Biochemist: The target is a GIY-YIG domain-containing protein from Fibrobacter: MPHFVYMLRCAGNRIYTGYAVDVEARFEQHKSGKGAKFTKAFPPQCILRQFELNSHEEALRLEARIKKLPRPQKEMLAAGDEALAAELLAGLGETLEESRARKRREKRKNITSHDD

The starting binder is a nanobody: QVQLQESGGGLVQPGGSLRLSCAASGFTFSSYQMYWVRQAPEKGLEWVSTIDHNGDYIYYKDSVKGRFTVSRDNAKNTLYLQMNSLKPEDAAQYYCARLLIYSGGKMRFEYRGQGTQVTVSS

This is the structural model for those sequences.
Amino acid sequence: MPHFVYMLRCAGNRIYTGYAVDVEARFEQHKSGKGAKFTKAFPPQCILRQFELNSHEEALRLEARIKKLPRPQKEMLAAGDEALAAELLAGLGETLEESRARKRREKRKNITSHDD
Amino acid sequence: QVQLQESGGGLVQPGGSLRLSCAASGFTFSSYQMYWVRQAPEKGLEWVSTIDHNGDYIYYKDSVKGRFTVSRDNAKNTLYLQMNSLKPEDAAQYYCARLLIYSGGKMRFEYRGQGTQVTVSS
């Protein structure tokens, strides 16, 4: 099953980032007002870029990374900048548990870590 | 059915110019960001340029900046690429696309046309 992160141009010159297994079907939901709160407030105008990922987990990580980008970098990414895309995709295959465990160690500096 | 038809390629000398066209049908052209990409045996598939749905945001691969100009005419459902100061490295089959997918560390796009060949003679 394909997992996509996609970017839309929306009203008010806004960029929306989302996840879907079928981006064109999801875009139609946004256009009909059955999408997210953001796209109800700022209706979608066009599909910009899509990223196909191997798993839902990788897609959610990428979505979060894209949402945090400053506007100029979102524009570069949406346009197809390969270097920025490669940077954002780096390390994406880390499992969610591995990522959480690493972050707990970095934040708390516990003498004993555990994998749960 | 979605169709994209590229034209305007040809044989030119280095430093020459060509203007490519991409005629679109079967979808609401004005709703889509459009792309020019090219494919050559030595380089594989390369992104060349992007233009948003109304032409407000335009982007180029670094090696073509200042030489290539992308434009669109939504009333005619047509995408254009003006290519000036052509170099041998620009020789390729050129395609337009409406969807650009990044998958498995590689760029892919939705092929809908035959492309148009640009050949630079030295």

How does it sit?

Structural biologist: All structures and binding effects here are computed, not measured. Numbering is sequential along each chain, with no antibody scheme. CDR3 lies along a target strand, where its Tyr102 pairs backbones with Gln50 and Glu52 and rests against the target's Phe51, Ala85 and Leu89. The binder's Arg98 and Arg108 form salt bridges with target Glu24 and Glu52, respectively. CDR1 meets target Leu48 through Gln33 and Tyr35, while CDR2 reaches target Arg9, Asn13 and Ala79.

Biochemist: What does the mutant S31A/S103K do?

Structural biologist: Predicted binding is reduced. In CDR3, Lys103 keeps serine's contact with target Glu52 and adds a salt bridge, while Ala31 in CDR1 loses light contact with target Gln45, Cys46 and Ile47. Neither substitution can be blamed alone.

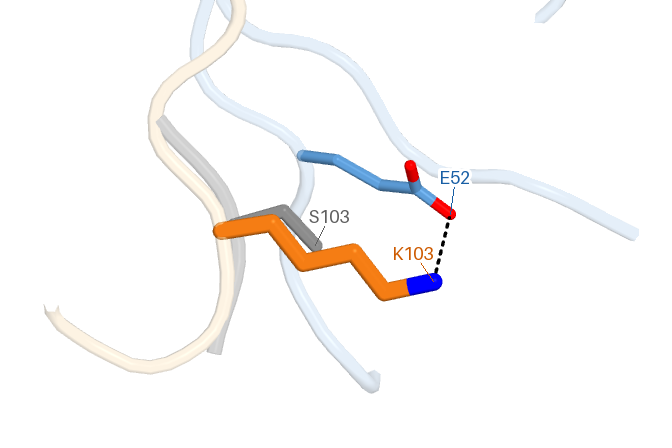
S103K beside target Glu52, with the old side chain gray, the new one orange and target residues blue. In every panel, a dashed line is a polar contact in that particular model; only those that persist from model to model count as bonds in the text.

Biochemist: And S103R alone?

Structural biologist: Predicted binding is essentially unchanged. Arg103 gains a salt bridge to target Glu52, but the binder's Arg108 loses its own, so one may simply replace the other.

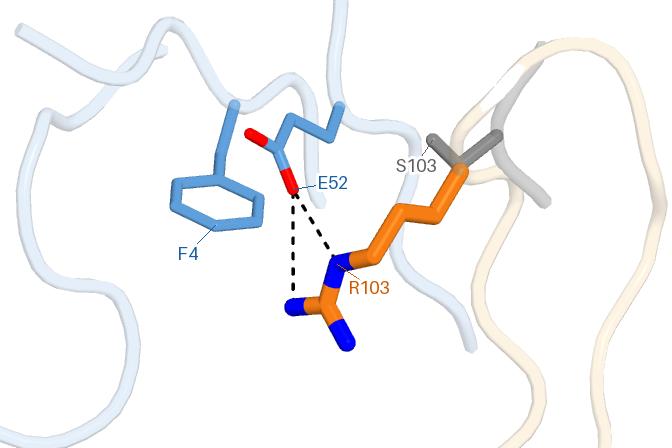
S103R with target Phe4 and Glu52.

Biochemist: What about Y35W in CDR1?

Structural biologist: It is computed to be about neutral, so the start remains the running best. Tyrosine's hydrogen bond to the backbone of target Leu48 gives way to tryptophan packing against Ala79 and Gly80, apparently an even trade.

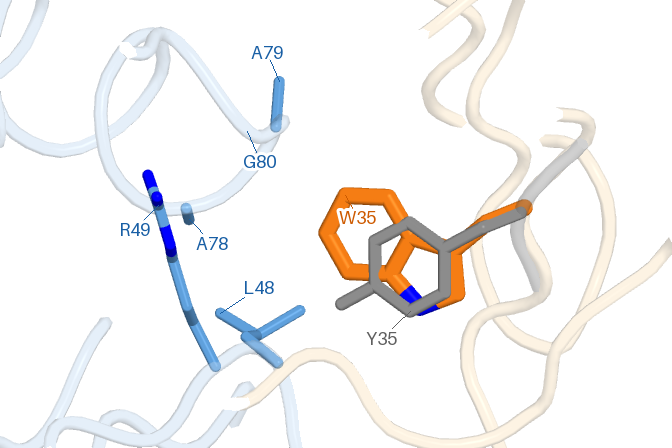
Y35W with target Leu48, Ala79 and Gly80.

Biochemist: How does M107S in CDR3 fare?

Structural biologist: The modelled interaction gets stronger, and this mutant becomes the running best. Methionine only grazes target Glu82, whereas serine hydrogen-bonds to Arg49 and Glu82 and also engages Glu82 through its backbone. A small hydroxyl side chain seems to suit this charged spot. Elsewhere, the binder's Ser31 gains a backbone hydrogen bond with target Ile47.

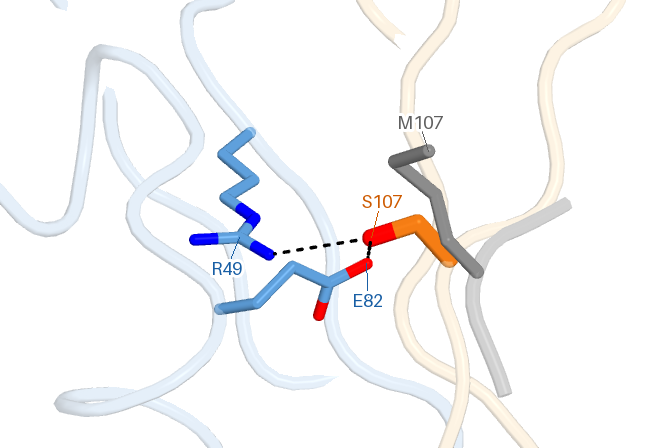
M107S with target Arg49 and Glu82.

Biochemist: Suppose L100N/K106R is added.

Structural biologist: Predicted binding is improved, and both CDR3 substitutions are carried forward. Like leucine, Asn100 lies against target Arg49 and pairs backbones with Gln50. Arg106, like lysine, only brushes target Glu82. These contacts don't explain the gain or show which substitution supplies it.

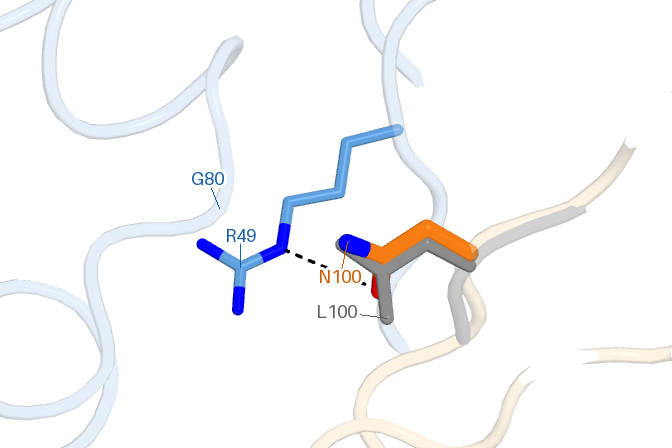
L100N with target Arg49 and Gly80.

Biochemist: What follows from R106N?

Structural biologist: It is predicted to weaken binding, so Arg106 stays. Either residue makes only marginal contact with target Glu82. Losing a positive charge near that acidic side chain may matter, though no lost bond accounts for the result.

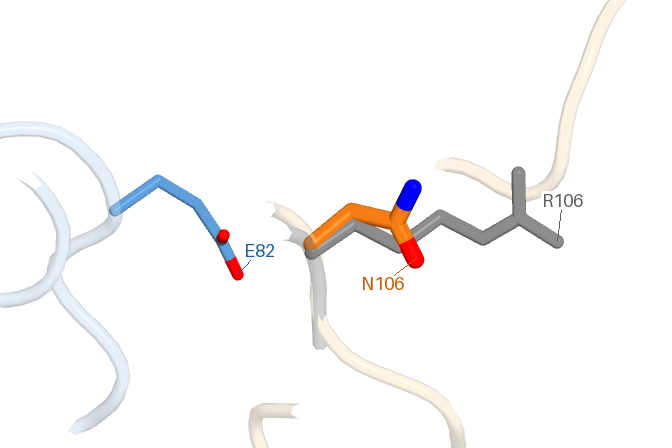
R106N with target Glu82.

Biochemist: And S107F?

Structural biologist: This mutant is expected to be a much weaker binder. Phenylalanine leans on target Glu82 and Ala85, but serine's hydrogen bonds disappear, and the binder's Tyr102 loses contact with Ala85. The ring probably leaves polar partners unsatisfied while crowding its neighbor.

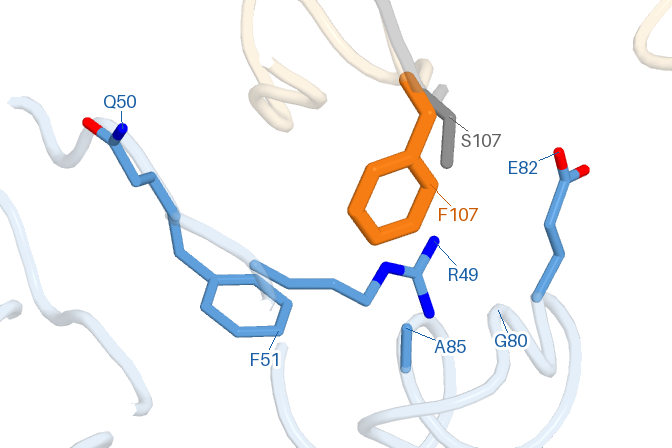
S107F with target Arg49, Glu82 and Ala85.

Biochemist: What happens with R98A/Y102K?

Structural biologist: Predicted binding is sharply reduced. The substitutions remove the charge that pairs with target Glu24 and the ring that covers Phe51, Ala85 and Leu89. The mutant cannot be placed reliably on the target, so its contacts are unknown, and the two effects can't be separated.

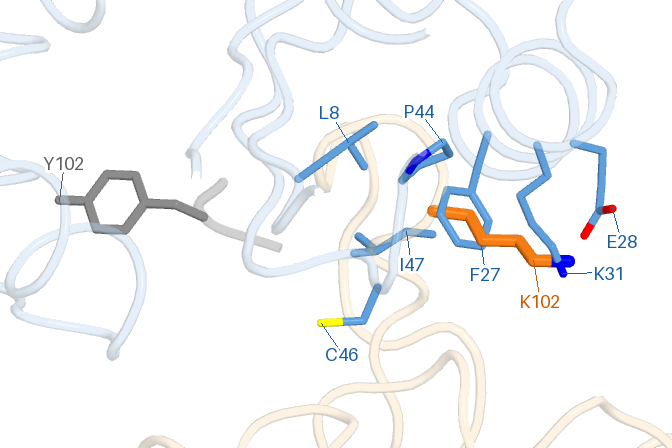
Y102K laid onto the earlier design's pose, with target residues including Phe27, Glu28 and Ile47.

Biochemist: What about Y102V by itself?

Structural biologist: The modelled interaction gets much weaker. Valine keeps only a faint touch on target Glu52, losing both the backbone pairing and the hydrophobic packing. The binder shifts, and its Ser107 loses the hydrogen bond to target Arg49. I infer that the tyrosine ring helps hold CDR3 against the strand.

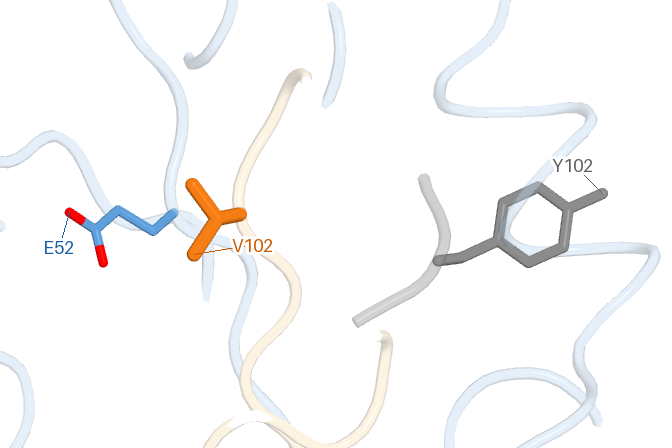
Y102V near target Glu52, with the old binder laid onto the new pose.

Biochemist: Back in CDR1, what does Y32M do?

Structural biologist: It is computed to be unfavorable. Tyr32 hydrogen-bonds to target Glu24 and sits against Ile47, while methionine merely skims Cys46. Lacking both hydroxyl and ring, it seems unable to fill either role.

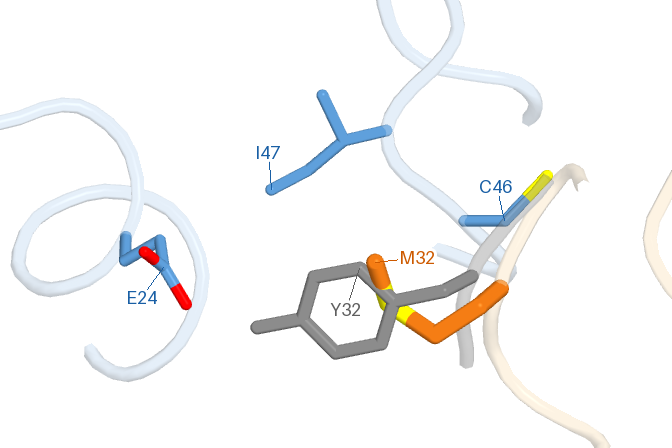
Y32M with target Glu24, Cys46 and Ile47.

Biochemist: And Y35I?

Structural biologist: Predicted binding is reduced. Isoleucine loses the hydrogen bond to target Leu48 and hardly reaches Ala79. The binder shifts, losing Arg98's salt bridge and Asn100's contacts with target Arg49 and Gln50. Since tryptophan is tolerated without that hydrogen bond, aromatic bulk may be what matters here.

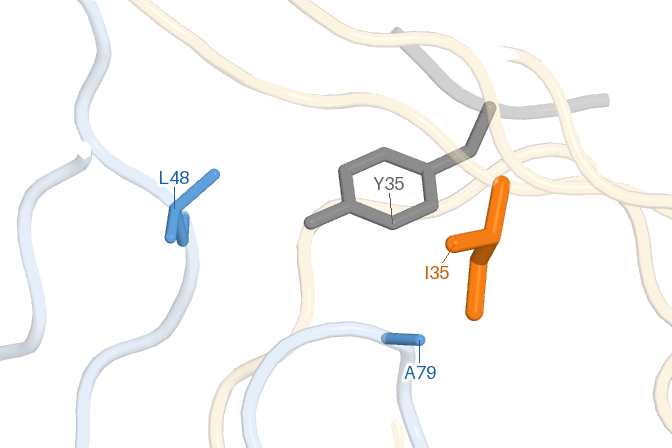
Y35I with target Leu48 and Ala79.

Biochemist: How about E110P, toward the end of CDR3?

Structural biologist: It is predicted to strengthen binding and joins the running best. Neither residue makes steady contact with the target, but the binder's Leu99 now settles against target Glu24 and Ile47, while its Tyr32 leaves Ile47. The effect looks indirect: proline may restrain the loop, or removing a negative charge may help.

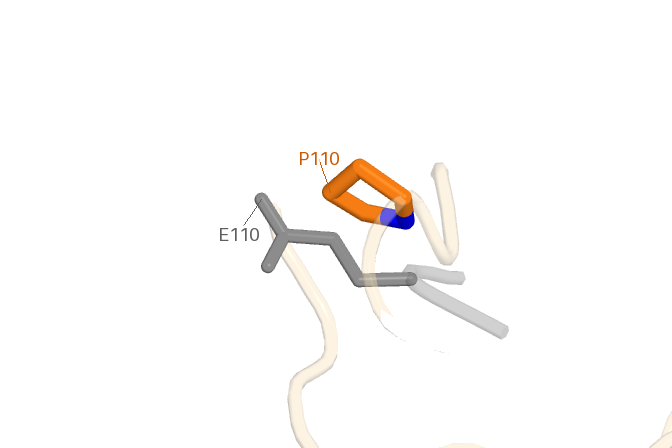
E110P, with no target residue close enough to be drawn.

Biochemist: What does S107Y give?

Structural biologist: It is computed to be strongly unfavorable. Tyrosine hydrogen-bonds to the target backbone at Gly80 and Glu82, but serine's bond to Arg49 is gone, and the binder's Leu99 loses its new packing. A hydroxyl apparently isn't enough when it sits on so large a side chain.

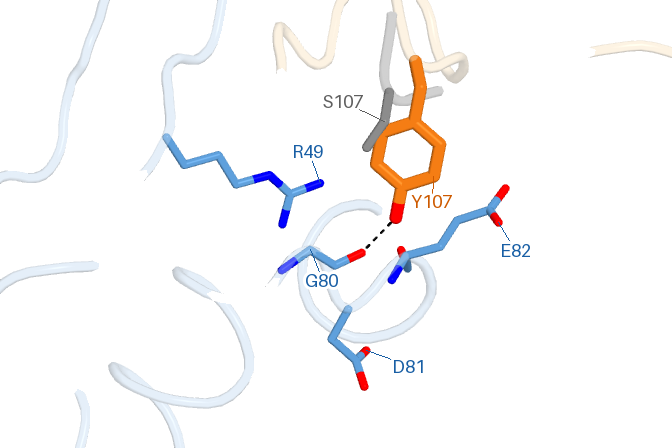
S107Y with target Arg49, Gly80 and Glu82.

Biochemist: And the mutant S31D/N100L?

Structural biologist: It is expected to be a weaker binder. Asp31 keeps serine's contact with target Phe27 and gains a salt bridge to Lys31 and a backbone bond with Ile47, but lies near the like-charged Glu28. Leu100 retains the backbone pairing, yet lacks the hydrogen bond to target Arg49 that Asn100 makes in the running best. The binder's Leu99 also loses its packing. Either substitution could be responsible.

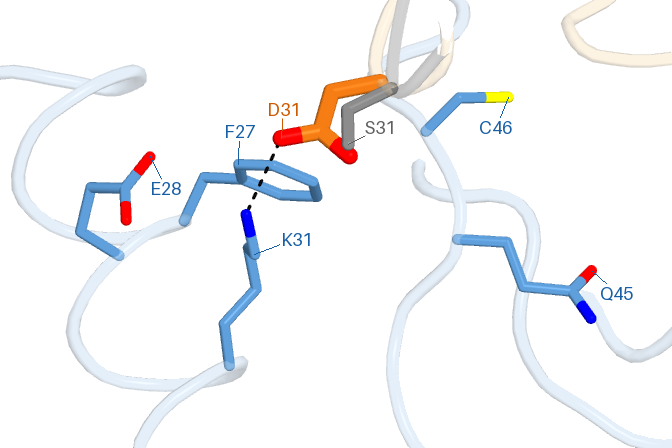
S31D with target Phe27, Glu28 and Lys31.

Biochemist: What about S107L?

Structural biologist: Predicted binding is greatly reduced. Leucine rests against target Glu82 but makes none of serine's hydrogen bonds, and the binder's Tyr32 loses its bond to target Glu24. Nonpolar contact again seems a poor replacement at this site.

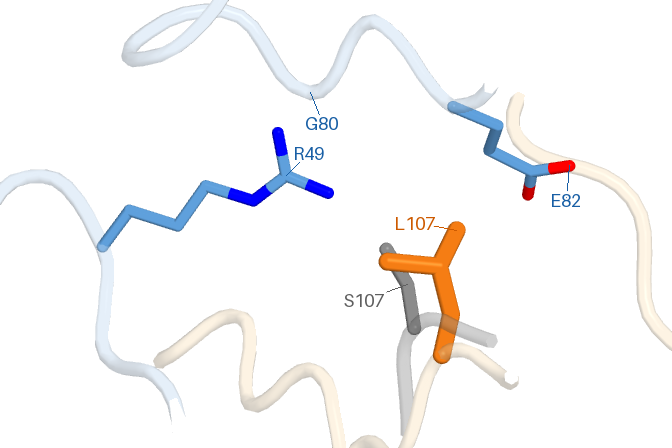
S107L with target Arg49, Gly80 and Glu82.

Biochemist: How does S30T/D52K fare?

Structural biologist: The modelled interaction gets far weaker. Thr30 in CDR1, like serine, only grazes target Gln45. In CDR2, Lys52 replaces an aspartate lightly touching target Arg9 with a like charge, and the binder's Tyr57 loses contact with that arginine. Repulsion is a plausible cause, although D52K is not seen alone.

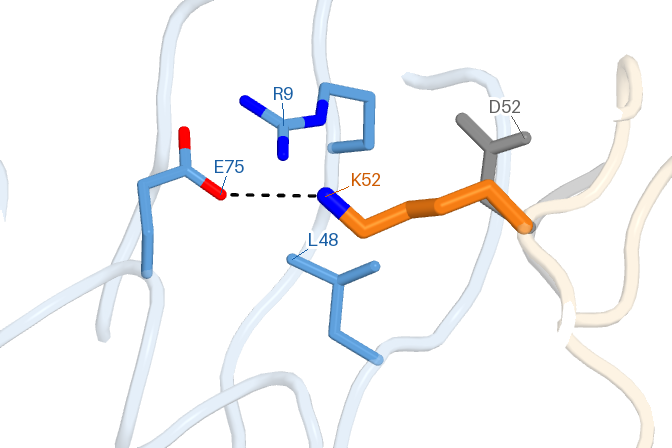
D52K with target Arg9, Leu48 and Glu75.

Biochemist: Which design is best overall?

Structural biologist: The one carrying L100N/K106R/M107S/E110P. It is expected to be a much stronger binder than the start, and its interface is confidently predicted. Its sequence is: QVQLQESGGGLVQPGGSLRLSCAASGFTFSSYQMYWVRQAPEKGLEWVSTIDHNGDYIYYKDSVKGRFTVSRDNAKNTLYLQMNSLKPEDAAQYYCARLNIYSGGRSRFPYRGQGTQVTVSS

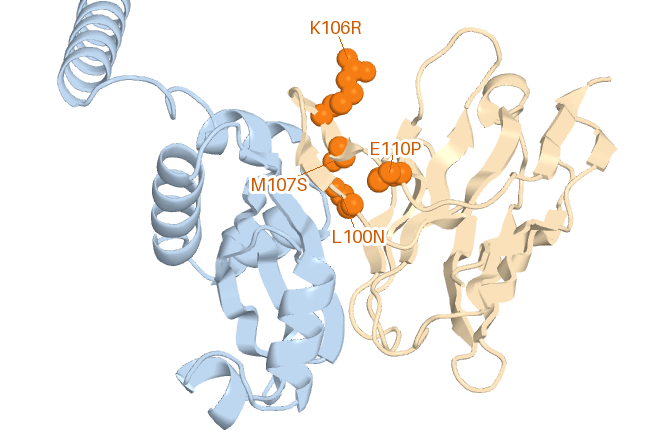
The whole final complex, with the target pale blue, the binder pale orange and the side chains that differ from the start as orange spheres.

Biochemist: So what does this target want from a binder?

Structural biologist: The predictions favor a CDR3 that pairs backbones with target Gln50 and Glu52, with an aromatic Tyr102 over the target's Phe51, Ala85 and Leu89. They favor a small, polar Ser107 bonding to target Arg49 and Glu82, supported by Asn100 and Arg106 together and by Pro110 away from the contact surface. In CDR1, they prefer Tyr32, which joins Arg98 at target Glu24, and a large aromatic residue at position 35.

On the binder, they argue against bulky side chains at 107, against giving up the rings at 32, 35 or 102, and, less certainly, against a positive charge at 52. An added salt bridge at 31 or 103 brings no predicted gain in these mutants, so each new contact has to be weighed against what is lost around it.